# Designing a nanobody against YigZ

The target is the IMPACT family member YigZ from Candidatus Cloacimonadota: MSFYSIANPISSKQKIKHSDFLAFLFPINSVQEAESIISQHRKELPDATHHCFAYISGFNRENQYYSDAGEPFGTAGKPILNALLSANMTNILAIVTRYFGGIKLGTVGLSKAYAGVVQSALAKAEKIPAIPYIIYHLVLDYHSINLLKYKISSFDGHIIEEKWDNRAQLKVQIPLESSKEWEEFINGLKLKFYLDYYKEE

The starting nanobody, numbered sequentially rather than by an antibody scheme, is: QVQLQESGGGLVQPGGSLRLSCAASGSIFFIDSMGWYRQVPGKERELVATISWGGRTNFADSARGRFTISRGNAKNTVYLQMNNLKPEDTAVYYCWSKDLRNPEGGTWGQGTQVTVSS

Here is the predicted structure of the unmutated complex.
């Protein structure tokens, strides 16, 4: 079974019993990246009551972590983690920042608040398969763009950057398992459409 | 708390080129997407191009093939390279950014005038 990450960071906000809960979701490529984002997030929002989080890393979700960050044990980080797991996510960090509003929610109320704001952000997120990709950099005439976009999609690939001047410059990710077939296709186009490319790494 | 400052607008002849720049300042850690919209008097603002945090781009049909959007290495600056400009490209061009702290909103710059005329 494949898991998903998100294409771009996304956020949501809910107010519950005068407390503000802000969820910030980030795609991550490693545990180290998750920890770096958490560190900077705390520095950027020093006045928040709590910064609770969970992350999942690995194509098989092998690295799973959470923090209640001063909330009662099991009431914040674990609900966040469970929301990510239930949504079939990996390679993702969720931080929920709380500004306490003066009314305690109890353990059930906290768990629902932390999970709910993450679920709200996930519902809006563009999800992408969390699978190994190879990155290709292409330069081609813009007349060929529509055919190429169609073929990229047929290989379950994605254009992750476009630049347009005299010629189109595309940064394209192709699933590793499709990369040999993709390379056969693109090498054929190279002869036909004045296309140049290089493989990242 | 994010401020957007545009530059690079001006008067250009048909067929000419301009490069617009937009710099975000202030609390920039939470900036996700940036981009450009334009507005002709009496009409609503329309999308020109956007670029996401991860570099994914989106272009209006009118801009495709003529305009390029790019983002600086620090991801707080966005550029719009406009080539082969036409009189119908005359508009006020607004920088736009999405901030994760305001999931339902965005931040607009003050706009820069682009005029394509002989």
């Amino acid at each position: 079974m494949s898991f998903y990450s998100i294409a771009n960071p996304i956020s949501s906000k809910q107010k519950i019993k005068h407390s503000d809960f802000l969820a910030f979701l980030f795609p991550i490529n490693s545990v180290q990246e998750a920890e770096s984002i958490i560190s900077q997030h705390r520095k950027e929002l020093p006045d928040a009551t709590h910064h609770c989080f969970a992350y999942i890393s690995g194509f098989n979700r092998e690295n799973q972590y959470y923090s209640d960050a001063g909330e009662p044990f099991g009431t914040a980080g674990k609900p966040i983690l469970n929301a990510l797991l239930s949504a079939n996510m990996t390679n993702i960090l969720a931080i929920v920042t709380r500004y306490f509003g003066g009314i305690k929610l109890g353990t059930v109320g906290l768990s629902k608040a932390y999970a709910g704001v993450v679920q709200s952000a996930l519902a809006k997120a563009e999800k992408i398969p969390a699978i190994p990709y190879i990155i290709y950099h292409l330069v081609l005439d813009y007349h060929s763009i529509n055919l190429l976009k169609y073929k990229i999609s047929s290989f379950d690939g994605h254009i992750i950057e476009e630049k347009w001047d005299n010629r189109a410059q595309l940064k394209v990710q192709i699933p590793l398992e499709s990369s040999k077939e993709w390379e056969e296709f693109i090498n054929g186009l190279k002869l036909k459409f004045y296309l140049d490319y290089y493989k990242e790494e | 708390q994010v401020q957007l400052q545009e530059s690079g607008g001006g008067l250009v002849q048909p067929g000419g080129s301009l490069r617009l720049s937009c710099a975000a300042s202030g609390s920039i850690f939470f900036i996700d997407s940036m981009g450009w919209y334009r507005q002709v008097p009496g009409k609503e603002r329309e999308l020109v191009a956007t670029i996401s945090w991860g570099g994914r781009t989106n272009f209006a049909d009118s801009a495709r093939g003529r305009f390029t959007i790019s983002r600086g290495n620090a991801k707080n600056t966005v550029y719009l390279q406009m080539n082969n400009l036409k009189p119908e490209d005359t508009a006020v061009y607004y920088c736009w950014s999405k901030d994760l702290r305001n999931p339902e909103g965005g931040t607009w710059g003050q706009g820069t005038q682009v005029t394509v005329s002989s």

All structures and effects on binding described here are computer predictions, not measurements.

## S27D and P103L

In the starting nanobody, Ser27 in CDR1 grazes the target's Glu44, and Pro103 in CDR3 rests against its Ser11 and Ser12. What do S27D and P103L do?

The mutant is predicted to bind much more weakly, so the starting design remains the current lead. Leu103 adds contact with the target's Lys13, but Asp27 puts a negative charge beside Glu44. Repulsion is a plausible cause, as is losing proline's restraint on the loop.

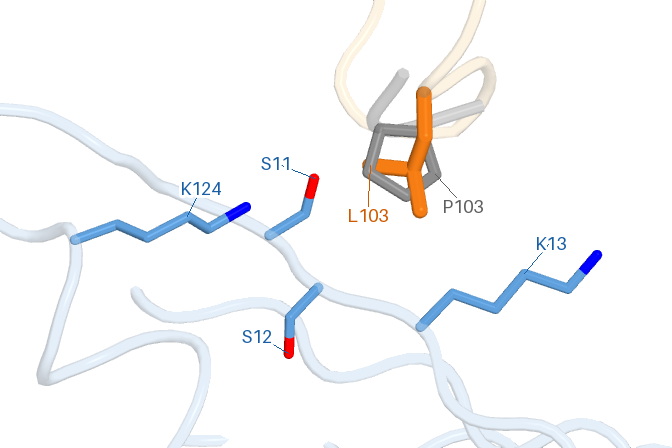
P103L near the target's Ser11, Ser12 and Lys13, with the old side chain gray, the new one orange and target residues blue. The close-ups each come from a single predicted structure, whose polar contacts are dashed; the text follows the consensus of the predictions, so the two can differ.

## F30Y and D32N

In CDR1, Phe30 lies against the target's Phe24, His41, Glu44 and Leu45, while Asp32 only brushes its Asn8 and Pro9. How does a mutant with F30Y and D32N fare?

It is predicted to bind more tightly and becomes the current lead. Tyr30 keeps the ring's contacts and adds a hydrogen bond to His41, while Asn32 bonds to the backbone of Pro9. Either new bond could explain the gain.

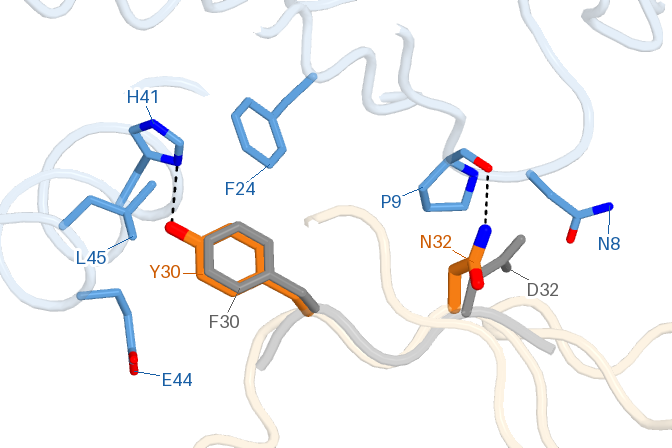
F30Y and D32N with the target's Asn8, Pro9, Phe24, His41, Glu44 and Leu45.

## Y30V and P103D

The binder's Tyr30 now bonds to His41 on a target helix, and Pro103 still meets the target's Ser11 and Ser12. What follows from Y30V and P103D?

Predicted binding is much weaker, and neither change is kept. The nanobody repositions, with Val30 reaching only the target's Phe26 and Asp103 skimming its Lys124. Valine probably cannot span the surface the ring covers, though position 103 loses contacts too.

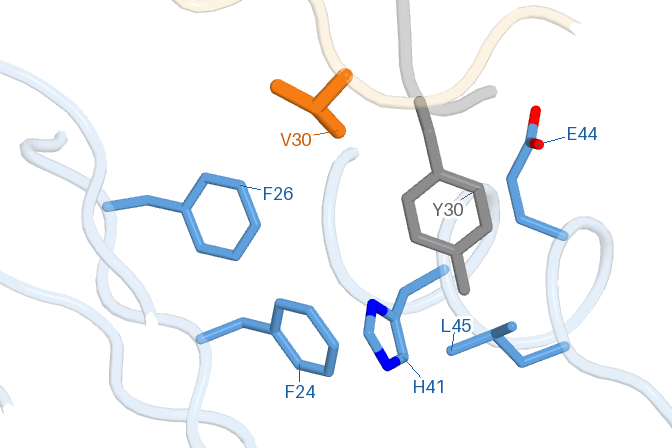
Y30V with the target's Phe24, Phe26, His41, Glu44 and Leu45.

## G55L and L100W

Gly55 in CDR2 scarcely reaches the target's Ile160 and Glu161. Leu100 in CDR3 nestles among its Pro9, Ile10, Ser11, Phe24 and Phe26, with a backbone hydrogen bond to Ser11. What happens with G55L and L100W?

This mutant is expected to bind far more weakly than the current lead, which stands. Trp100 keeps the same partners and Leu55 makes only glancing contact, but the binder moves. The large ring may force that move, or CDR2 may need glycine's flexibility.

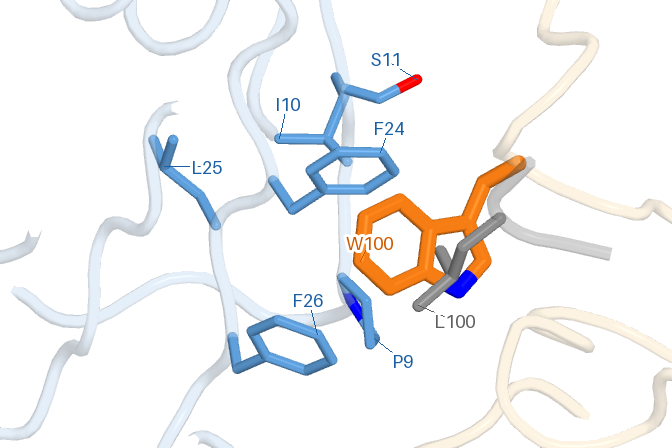
L100W among the target's Pro9, Ile10, Ser11, Phe24 and Phe26.

## Y30T and L100K

The binder's Tyr30 covers the target's His41 and its neighbors, and Leu100 occupies the hydrophobic patch around the target's Phe24 and Phe26. Where do Y30T and L100K lead?

They give much weaker predicted binding and are dropped. No reliable bound arrangement emerges, so the new contacts are unknown. Losing a ring while bringing a charge to a greasy surface probably undermines both contact points.

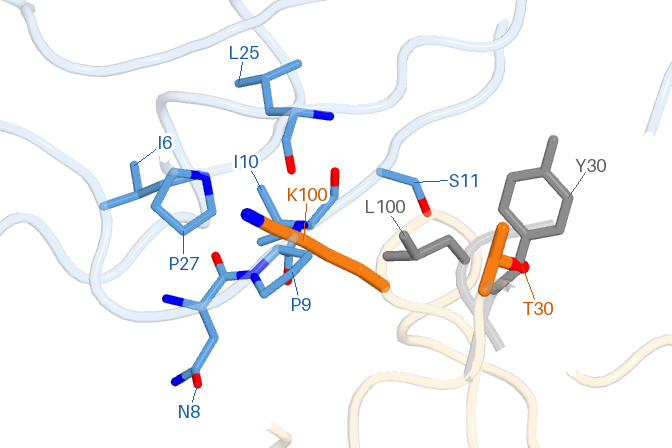
L100K and Y30T, with the mutant laid onto the earlier design's pose near the target's Asn8, Pro9, Ile10 and Ser11.

## Y30A and W53M

While the binder's Tyr30 has a broad footprint around the target's His41, Trp53 in CDR2 only grazes the target's Asn8. What is the effect of Y30A and W53M?

The mutant is predicted to bind much more weakly, leaving the current lead in place. In an altered orientation, Met53 touches the target's Pro9 and makes a backbone bond to Asn8, but Ala30 hardly reaches even Phe26. The missing tyrosine likely outweighs the added CDR2 contacts.

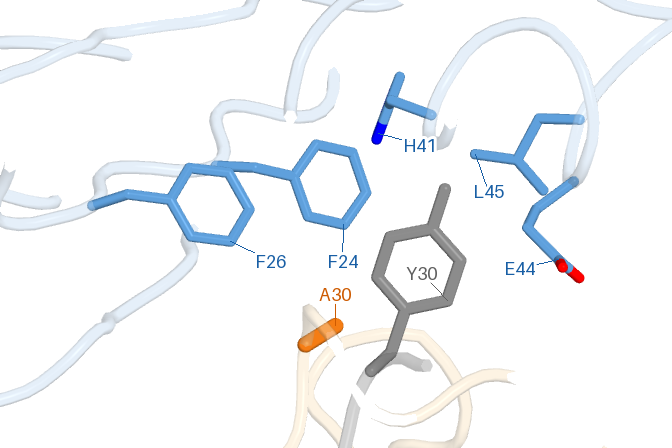
Y30A with the target's Phe24, Phe26, His41, Glu44 and Leu45.

## S52T and L100I

Ser52 in CDR2 hydrogen-bonds to the target's Asn8, and the binder's Leu100 sits on the patch between the target's Pro9 and Phe26. How do S52T and L100I compare?

Tighter binding is predicted, and this mutant takes over as the current lead. Both new residues keep their predecessors' partners, but the nanobody resettles. Its Phe29 trades the target's Glu44 for Phe26 and Ile37, its Ser27 moves against Glu44, and its Tyr30 leaves Phe24 and Leu45. Threonine and isoleucine both branch near the backbone, which may steady the loops in a better fit.

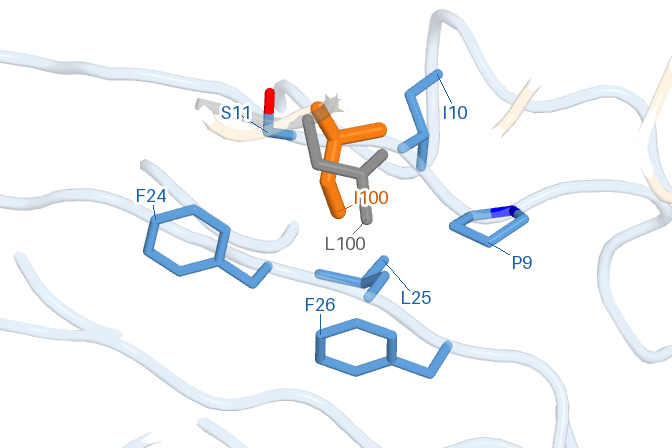
L100I among the target's Pro9, Ile10, Ser11, Phe24 and Phe26.

## F29L and Y30D

In CDR1, Phe29 now contacts the target's Phe26, Ile37 and Gln40, while Tyr30 meets its Phe26, His41 and Glu44. What comes of F29L and Y30D?

Binding is predicted to weaken sharply, so both are discarded. Leu29 swaps Ile37 for His41 as the binder moves, and Asp30 finds no lasting partner. A short, acidic side chain seems poorly suited to a site with aromatic rings and a glutamate.

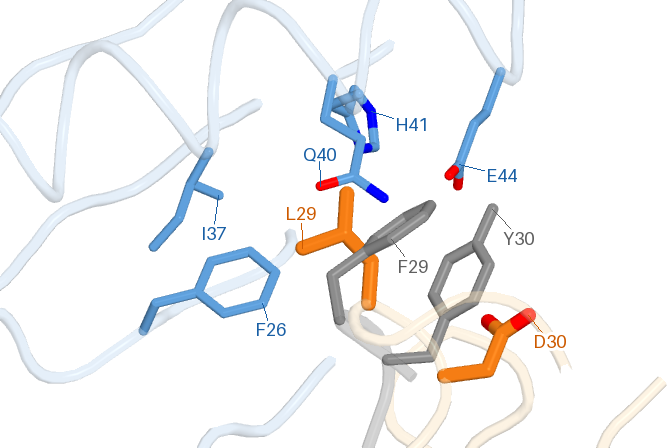
F29L and Y30D near the target's Phe26, Ile37, Gln40, His41 and Glu44, with the old binder laid onto the new pose.

## G55Y and I100F

The binder's Gly55 has no consistent target contact, while Ile100 fills the patch beside the target's Phe24 and Phe26. What do G55Y and I100F bring?

The mutant is computed to bind much more weakly and is set aside. Tyr55 reaches the target's Ile159 and Ile160, and Phe100 retains isoleucine's partners. However, the binder shifts, and its Arg101 loses a salt bridge to the target's Glu44. As with G55L and L100W, added bulk at either position may disturb the fit.

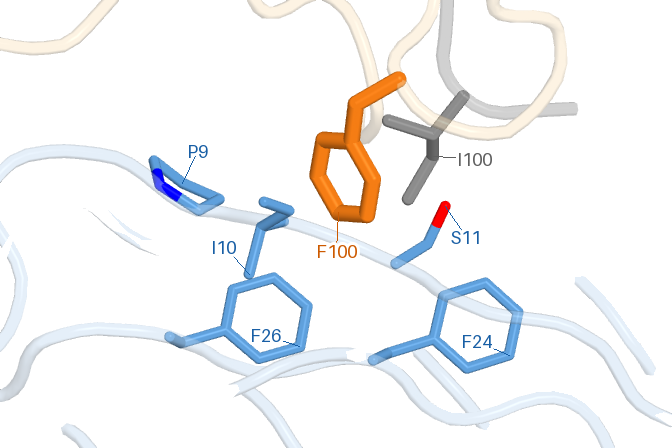
I100F near the target's Pro9, Ile10, Ser11, Phe24 and Phe26, with the old binder laid onto the new pose.

## Y30F and I100L

The binder's Tyr30 bonds to the target's His41, and Ile100 lies against the target's strands. What if Y30F and I100L restore the starting residues?

Predicted binding falls far below that of the current lead, which keeps its place. Leu100 has the same partners, but Phe30 cannot hydrogen-bond to His41. The nanobody also moves, breaking its Arg101 salt bridge. Thr52 and Asn32 are still present, so the hydroxyl at 30, the branching at 100 or both appear to matter.

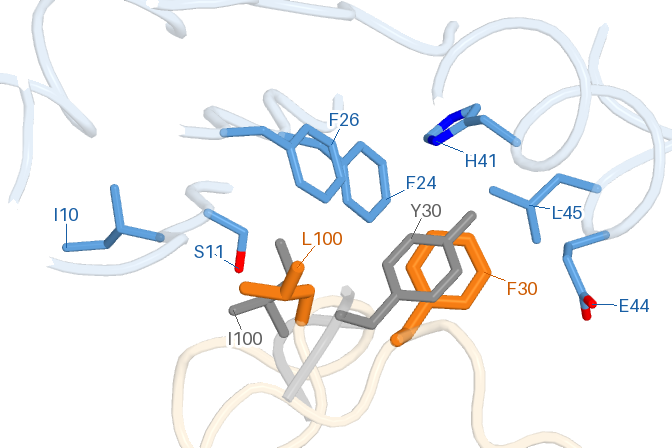
I100L and Y30F with the target's Ile10, Ser11, Phe24, Phe26, His41 and Glu44.

## G54T and R56N

In CDR2, the backbone of Gly54 bonds to the target's Asn8, and Arg56 forms a salt bridge with its Glu126. How does the design respond to G54T and R56N?

It is predicted to bind more weakly, and the changes are not retained. Thr54 touches the target's Ala7 but lacks the bond to Asn8, and Asn56 only skims Glu126. The binder's Trp53 also loses its packing against Asn8 and Pro9. These losses together probably loosen CDR2.

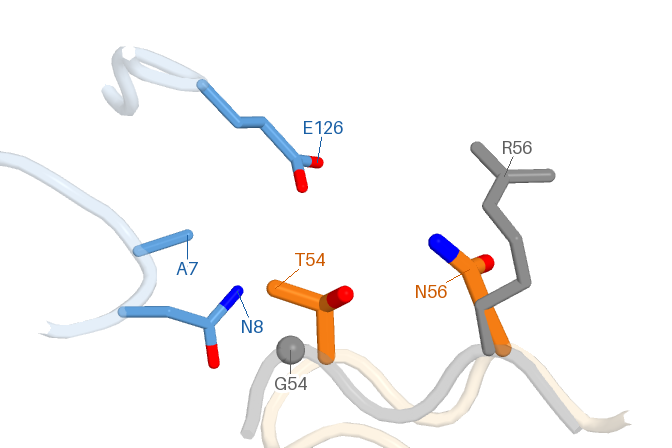
G54T and R56N near the target's Ala7, Asn8 and Glu126, with the old binder laid onto the new pose.

## F29L and W53D

The binder's Phe29 leans on the target's Phe26, Ile37 and Gln40. Its Trp53 covers the target's Asn8 and Pro9, with a backbone bond to Asn8. What results from F29L and W53D?

Weaker binding is expected, so the current lead stays. Both replacements touch the same residues, but Asp53 lacks the backbone bond. That loss, or the smaller surface of the new side chains, may account for the decline.

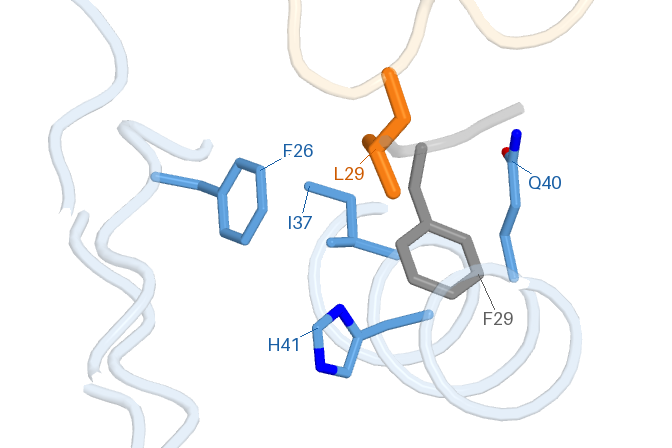
F29L with the target's Phe26, Ile37, Gln40 and His41.

## R56L and I100R

The binder's Arg56 pairs with the target's Glu126, and Ile100 sits among the target's Pro9, Ile10, Phe24 and Phe26. What happens under R56L and I100R?

This mutant is predicted to bind far more weakly and is not taken forward. Its placement is too uncertain to assign contacts. Leucine cannot form a salt bridge, and arginine, like lysine earlier, probably suits the hydrophobic patch badly.

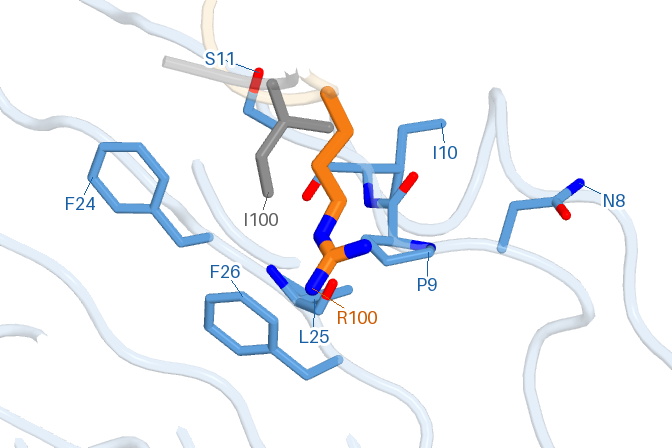
I100R, with the mutant laid onto the earlier design's pose near the target's Pro9, Ile10, Phe24 and Phe26.

## S27K and N32F

In CDR1, Ser27 hydrogen-bonds to the target's Glu44, and Asn32 rests against its Pro9. How do S27K and N32F play out?

The prediction is much weaker binding, and both are left behind. Despite its opposite charge, Lys27 forms no stable pair with Glu44. Phe32 contacts the target's Asn8 and Pro9, but the binder moves, and its Trp53 and Gly54 lose their backbone bonds to Asn8. The new ring may crowd CDR2 away from that loop.

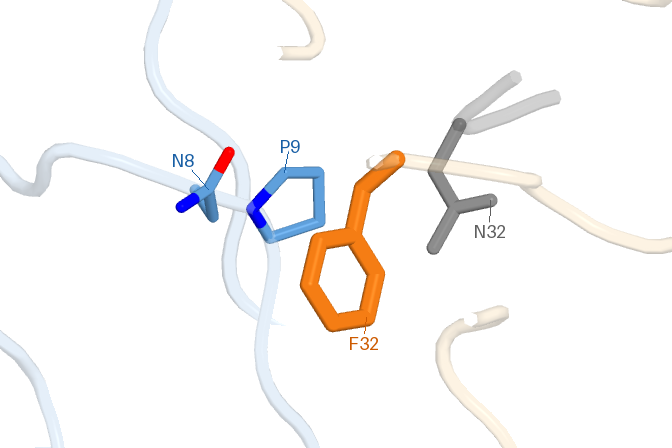
N32F beside the target's Asn8 and Pro9.

## Y30R and R101Y

The binder's Tyr30 bonds to the target's His41, while Arg101 in CDR3 touches the target's Phe24 and pairs with Glu44. What does exchanging them, through Y30R and R101Y, do?

The mutant is predicted to bind more weakly, so the current lead is unchanged. The roles largely swap: Arg30 pairs with Glu44, and Tyr101 bonds to His41 while covering Phe24, Glu44 and Leu45. This may offset some of the cost, but the binder's Ser27 loses its packing against Glu44, as Ile100 does against the target's Ser11.

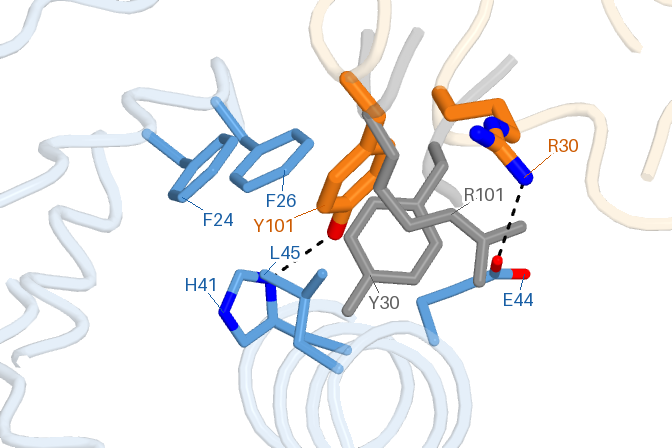
R101Y and Y30R with the target's Phe24, Phe26, His41, Glu44 and Leu45.

## Y30F and T52G

The binder's Tyr30 and Thr52 hydrogen-bond to the target's His41 and Asn8, respectively. What is the result of Y30F and T52G?

Modelled binding is much weaker, and neither change is adopted. Phe30 touches only His41, and Gly52 hardly reaches Asn8. Removing both hydroxyl groups probably loosens the two loops, although their separate contributions are unknown.

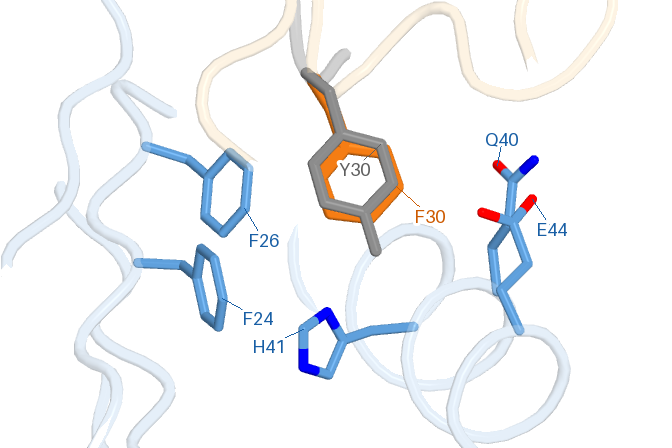
Y30F with the target's Phe24, Phe26, Gln40, His41 and Glu44.

## The best design

The best design carries F30Y, D32N, S52T and L100I. It is predicted to bind much more tightly than the starting nanobody, with a confidently modelled interface.

Its sequence is: QVQLQESGGGLVQPGGSLRLSCAASGSIFYINSMGWYRQVPGKERELVATITWGGRTNFADSARGRFTISRGNAKNTVYLQMNNLKPEDTAVYYCWSKDIRNPEGGTWGQGTQVTVSS

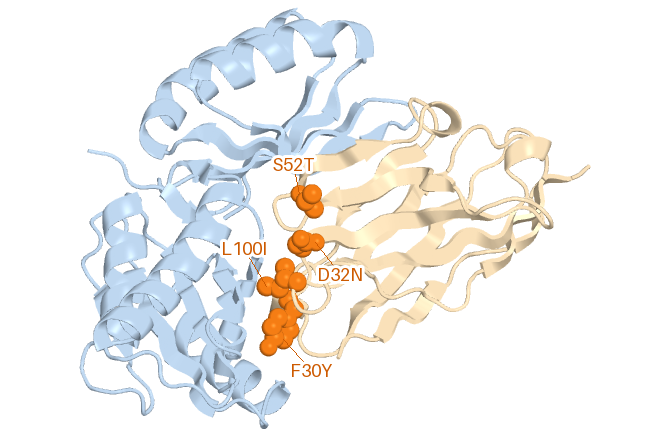
The whole final complex, with the target pale blue, the binder pale orange and side chains that differ from the start as orange spheres.

## What this target wants from a binder

Because the changes come in pairs, individual preferences are inferences. The predictions favor a medium-sized hydrophobic residue at binder position 100, preferably isoleucine, against the target's Pro9, Ile10, Ser11, Phe24 and Phe26. At binder position 30 they favor tyrosine, whose ring covers the target's helix and whose hydroxyl can bond to His41. The binder's Phe29 extends this packing to the target's Ile37 and Gln40.

Around the target's Asn8 and Pro9, the favored binder residues are Asn32, Thr52, Trp53 and Gly54, the last three all hydrogen-bonding to Asn8. The target's acidic residues suit the binder's Arg56, which pairs with Glu126, and its Arg101 and Ser27, which engage Glu44.

The predictions argue against replacing the binder's Tyr30, putting positive charges or aromatic rings at 100, adding bulk at 32, 54 or 55, and placing either aspartate or lysine at 27. They favor small refinements that preserve the hydrogen bonds to the target's Asn8 and His41.